Q: How does a nanobody grip a surface where exposed aromatic rings sit among polar side chains and backbone groups that need hydrogen-bond partners? That is the problem at this site on the thioredoxin domain of mitochondrial peroxiredoxin PRX1 from Saccharomyces cerevisiae.

The target is: LRINSDAPNFDADTTVGKINFYDYLGDSWGVLFSHPADFTPVCTTEVSAFAKLKPEFDKRNVKLIGLSVEDVESHEKWIQDIKEIAKVKNVGFPIIGDTFRNVAFLYDMVDAEGFKNINDGSLKTVRSVFVIDPKKKIRLIFTYPSTVGRNTSEVLRVIDALQL

The starting nanobody is: EVQLVESGGGLVQPGRSLTLSCAASGFTVSDRPTGWYRQAPGKQRELVAAIVLDYPFYADSVKGRFTISRDNAKNSIYLQMNSLRPEDTALYYCAASAIRRGVLATYWGQGTQVTVSS

Computed backbone of the complex, before any changes:
Amino acid sequence: LRINSDAPNFDADTTVGKINFYDYLGDSWGVLFSHPADFTPVCTTEVSAFAKLKPEFDKRNVKLIGLSVEDVESHEKWIQDIKEIAKVKNVGFPIIGDTFRNVAFLYDMVDAEGFKNINDGSLKTVRSVFVIDPKKKIRLIFTYPSTVGRNTSEVLRVIDALQL
Amino acid sequence: EVQLVESGGGLVQPGRSLTLSCAASGFTVSDRPTGWYRQAPGKQRELVAAIVLDYPFYADSVKGRFTISRDNAKNSIYLQMNSLRPEDTALYYCAASAIRRGVLATYWGQGTQVTVSS
Repeated sequence: LRINSDAPNFDADTTVGKINFYDYLGDSWGVLFSHPADFTPVCTTEVSAFAKLKPEFDKRNVKLIGLSVEDVESHEKWIQDIKEIAKVKNVGFPIIGDTFRNVAFLYDMVDAEGFKNINDGSLKTVRSVFVIDPKKKIRLIFTYPSTVGRNTSEVLRVIDALQL
Repeated sequence: EVQLVESGGGLVQPGRSLTLSCAASGFTVSDRPTGWYRQAPGKQRELVAAIVLDYPFYADSVKGRFTISRDNAKNSIYLQMNSLRPEDTALYYCAASAIRRGVLATYWGQGTQVTVSS
């Protein structure tokens, strides 16, 4: 995928039910982000930071949506931890259960090391962020390896720059 | 039109084997994630096995007992189920990722019942 290309559209199962990506975004900006695994310290910190900053994304007309390869049941259990850490009553965005890895492959969220470990059930996503404008164009991409946490405030900074 | 047709389900005794088949049309099985899910009564549908970019992977509960395979010439997907247990009883669905009208989605067959009991 390249910046200024169309963001691929998809249907997915999420913590708020089945969605269509474009219908979910509507006329808003979108931030689609992936995490390698539920119930791990770095992923919990990052998703908690997104949840805590949800009002700041709302002010900017930005919808959040998360993704990993765990199922929706795992995400629903994990959300209880995230709510406590972020001190929020609701996470405020869906998390995709991409058990089939179809969205992860569509968005190039798996690195070369992920393929080498596929047979042990370790085909997981890296730490990607896709910033998508209201016309469904990809405007910016972050791709971090599993070992490097993301700065959620940087996502807000780049959105402010893109909206000028 | 994407179509998936499962066959091969049935009643079997514990410890026995069964092979499920899925004939696909409207897309090429080698190009996209394909696999098997199952749903037991009162449970959510769960992944059993899939092939993604020619790499098979399995749920922990079936690893070592089940084998997924693909025949590209017949555009078909198979699930070899060995050492079957009563907890493997479920409706088994063939699944495939496909793009239709510009939208990537997972498509499902109607399911084939597998019942493992004495």

A: Every structure and binding effect discussed here is predicted rather than measured. Numbering runs sequentially along each chain, without an antibody scheme.

Initially, binder P33, Y37, A50, A95, S97 and T106 surround target F100. CDR2 reaches target F105, F115 and I118, while CDR3 lies along the target strand from N9 to D11. Each step mutates the incumbent, the best design so far.

Q: What comes of P56I and F57Y in CDR2, with T106L in CDR3?

A: Together they are expected to hurt badly. In the incumbent, P56 grazes target I118 and N119, F57 rests on target R101 and I118, and T106 touches target F100 and hydrogen-bonds to N102. The variant has no reliable pose, and no single mutation can be blamed.

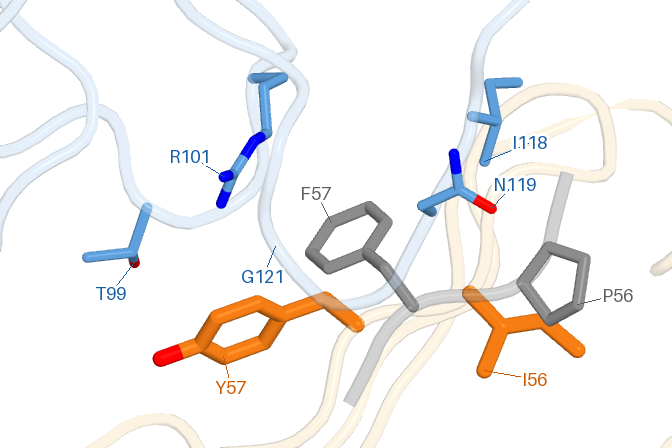
F57Y and P56I near target T99, R101, I118 and N119, with old side chains gray, new ones orange and target residues blue. In every panel, a dashed line is a polar contact in that particular model; only those that persist from model to model count as bonds in the text.

Q: And L53R and F57I in CDR2, with T106I?

A: This set is expected to help, and becomes the incumbent. R53 keeps leucine's contacts with target F105 and F115, while I57 holds target R101 but leaves I118. I106 stays on target F100 and trades the N102 hydrogen bond for packing. Binder L47 also reaches F100, as binder S97 loses N102. A better nonpolar fit may be responsible, but the contributions are not separated.

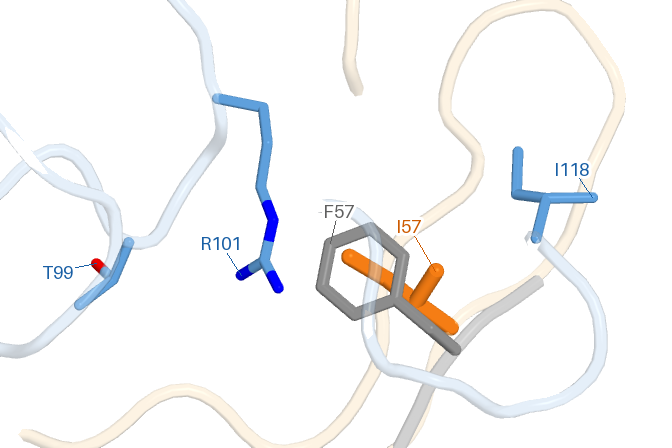
F57I beside target T99, R101 and I118.

Q: What about V52I in CDR2?

A: Little change is expected, so valine stays. The larger side chain keeps target L123 and exchanges F105 for R101. Nearby CDR2 residues gain contacts while binder L47 loses target F100, perhaps an even trade.

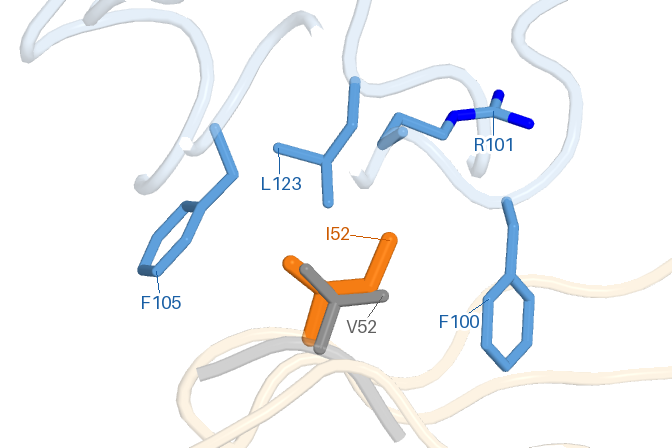
V52I among target F100, R101, F105 and L123.

Q: Suppose V52F and Y55D in CDR2 come with V103Y in CDR3?

A: That is expected to hurt greatly. Beforehand, binder V52 meets target F105 and L123, Y55 meets target I118, and binder V103 meets target N9 and F10. Afterward, the placement is uncertain. Either added bulk or a charge beside a nonpolar patch could be the cause.

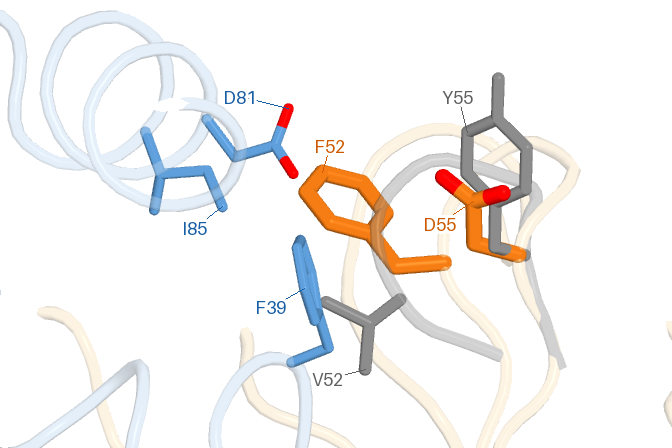
V52F and Y55D with target F39, D81 and I85, the old binder overlaid on the new pose.

Q: How do P33V and T34F in CDR1 fare with I106Q?

A: They are expected to hurt severely, leaving no dependable pose. All three original residues touch target F100, T34 only faintly. A bulky ring or a polar amide might disturb that enclosure.

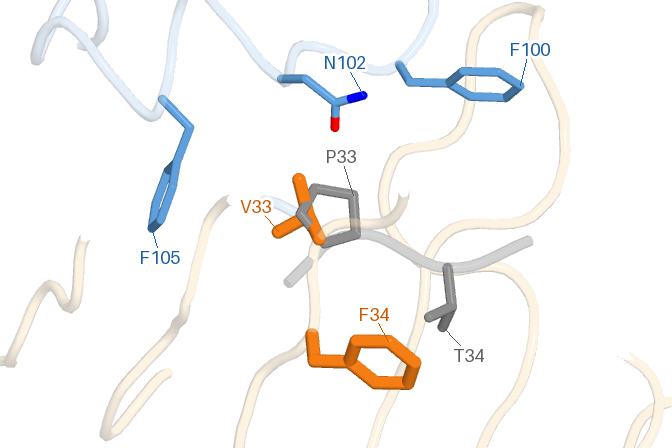
P33V and T34F near target F100, N102 and F105.

Q: What does A105P do in CDR3?

A: On its own, it is expected to hurt badly. Alanine lies against target D11, and with proline the binder finds no convincing placement. Proline restricts the backbone and removes its NH, which may distort the neighboring strand pairing.

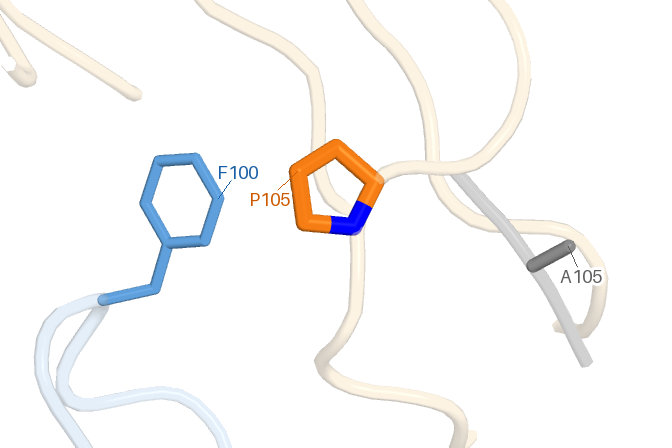
A105P with target F100, the old binder overlaid on the new pose.

Q: And next door, L104Q?

A: Glutamine is expected to hurt greatly. Binder L104 forms backbone hydrogen bonds with target N9 and D11, and nestles against F10, N102 and L106. Glutamine could make the same backbone bonds, yet gives no reliable pose, suggesting that the nonpolar side chain holds this segment in place.

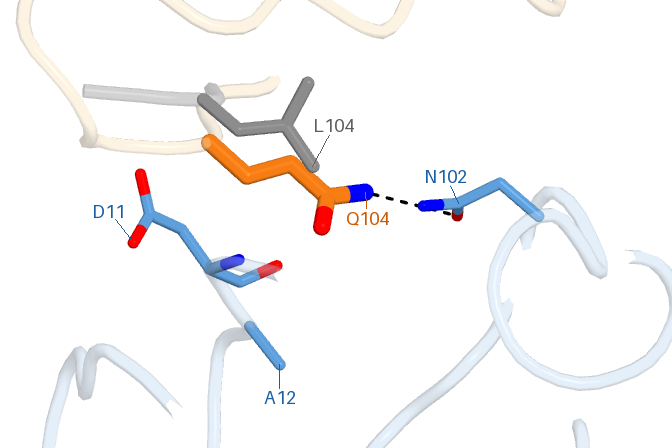
L104Q with target D11, A12 and N102, the old binder overlaid on the new pose.

Q: What happens with P33I in CDR1?

A: It is expected to help, and is carried forward. Where the incumbent's proline touches only target F100, isoleucine also reaches N102, although binder L47 loses F100. The branched side chain plausibly fills this edge of the pocket better.

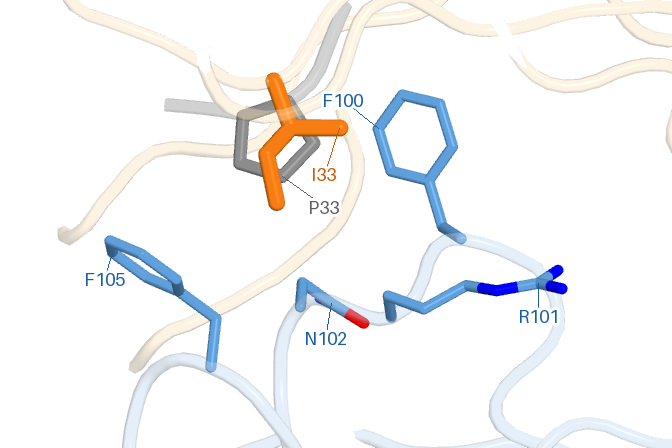
P33I beside target F100, R101, N102 and F105.

Q: What if the reversal I33P is combined with R53K and L104P?

A: This step is expected to hurt severely, and no pose is trustworthy. It undoes the previous gain and alters the residue facing target F105 and F115. Proline at binder 104 also lacks the NH for pairing with the target strand, a plausible but unisolated cause.

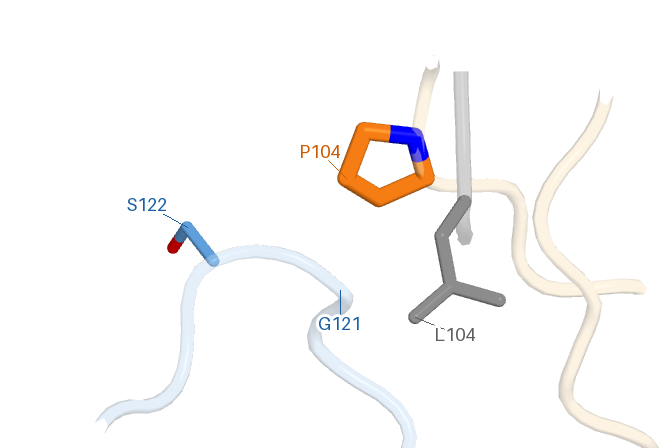
L104P with target G121 and S122, the old binder overlaid on the new pose.

Q: How about I57Y alone?

A: It is expected to hurt badly. Isoleucine fits against target R101, G121 and L123, whereas tyrosine leaves the pose unresolved. Phenylalanine is accommodated in the starting design, so the hydroxyl's reach or polarity may matter more than the ring. That would also fit the first step.

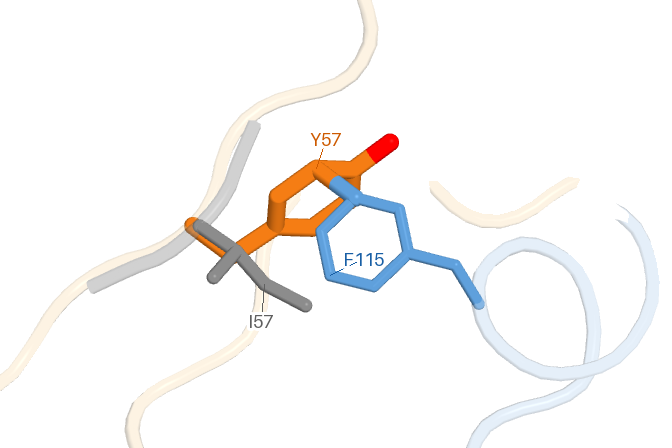
I57Y with target F115, the old binder overlaid on the new pose.

Q: And I33Y with A95M and S97L in CDR3?

A: The combination is expected to hurt greatly. All three positions contact target F100 in the incumbent, and none does in the altered pose. Y33 meets target F105 and L106, with a backbone hydrogen bond to N102; M95 meets F105; and L97 meets R101 and F105. The larger residues probably crowd F100 out.

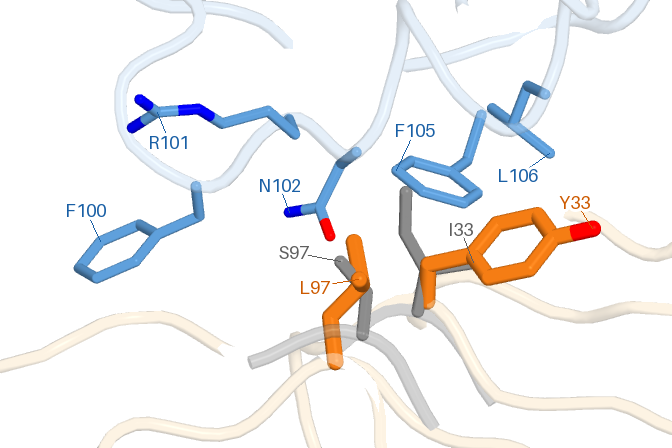
I33Y and S97L with target F100, R101, N102, F105 and L106, the old binder overlaid on the new pose.

Q: What does A95I do by itself?

A: It too is expected to hurt badly. Isoleucine still touches target F100, but binder S97 loses that residue, and binder Y37 and K63 lose hydrogen bonds to the target backbone at F100 and D120. New contacts from binder I33 and Y55 do not compensate. Alanine seems to leave room for the ring to seat.

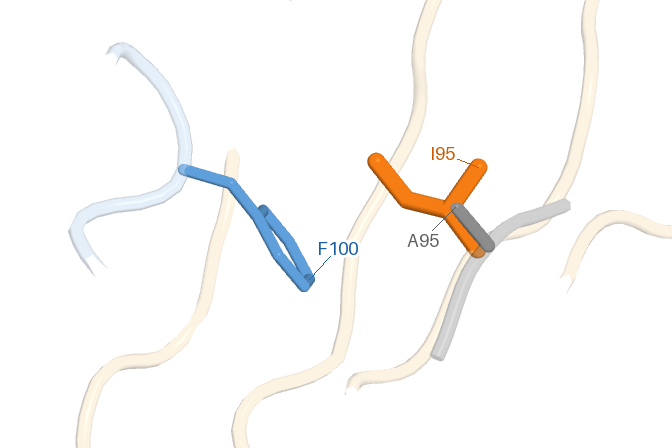
A95I beside target F100.

Q: Back in CDR2, what about R53W?

A: No real difference is expected, and the incumbent stands. Tryptophan lies against target F105 and F115 as arginine does, suggesting a tolerant position.

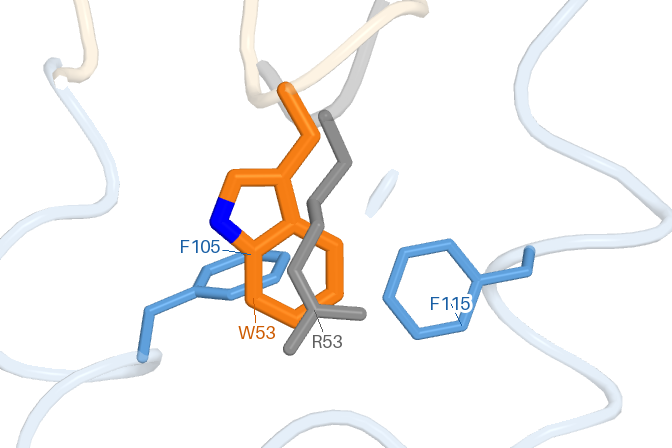
R53W beside target F105 and F115.

Q: And P56Y?

A: It is expected neither to help nor to hurt, so proline remains. A glancing contact with target I118 becomes one with G121, apparently too marginal to matter.

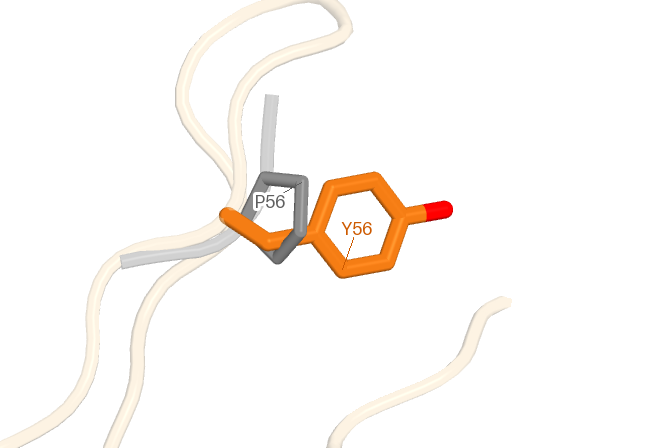
P56Y, with no target residue close enough to draw.

Q: What follows from A98L in CDR3?

A: This mutation is expected to help, and joins the incumbent. Neither residue steadily touches the target, so direct contact does not explain it. Binder S97 gains a hydrogen bond to target N102 and binder L47 returns to F100, so leucine may act by shaping the loop.

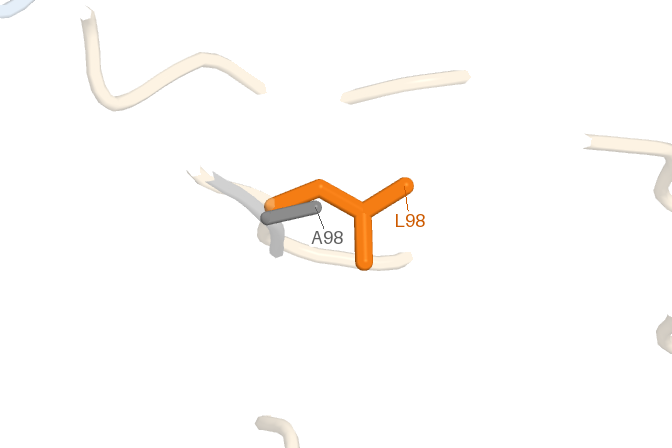
A98L, with no target residue close enough to draw.

Q: What about reverting with R53L?

A: The expected effect is neutral, and arginine is kept. Leucine covers the same target F105 and F115. The charge thus looks dispensable, hinting that the second step's gain comes from F57I, T106I or both.

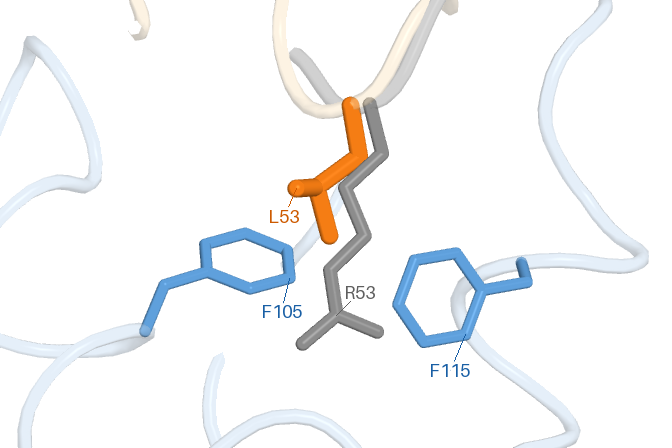
R53L beside target F105 and F115.

Q: Which design comes out best overall?

A: The one carrying P33I, L53R, F57I, A98L and T106I, which together are expected to help greatly over the start and give a confidently predicted interface.

Its sequence is: EVQLVESGGGLVQPGRSLTLSCAASGFTVSDRITGWYRQAPGKQRELVAAIVRDYPIYADSVKGRFTISRDNAKNSIYLQMNSLRPEDTALYYCAASLIRRGVLAIYWGQGTQVTVSS

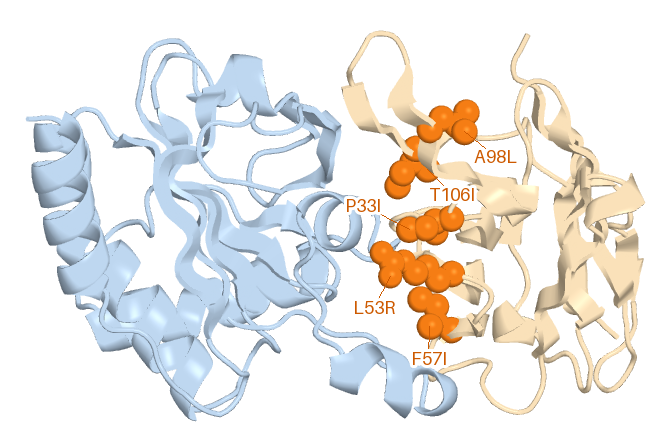
The whole final complex, with the target pale blue, the binder pale orange and side chains that differ from the start as orange spheres.

Q: So what does this target want from a binder?

A: The predictions favor a largely nonpolar pocket for target F100, lined by binder I33, Y37, L47, A50, A95, S97 and I106. Position 95 is best kept small, while Y37 and S97 supply hydrogen bonds to target T99, the F100 backbone and N102. Binder L104 offers the target strand both backbone pairing and a nonpolar anchor, and leucine at 98 appears to help indirectly.

In CDR2, the predictions favor isoleucine over tyrosine at 57, and accept leucine, arginine or tryptophan at 53. They argue against crowding the F100 pocket, making binder 104 polar, or putting proline into the stretch of CDR3 that follows the target strand.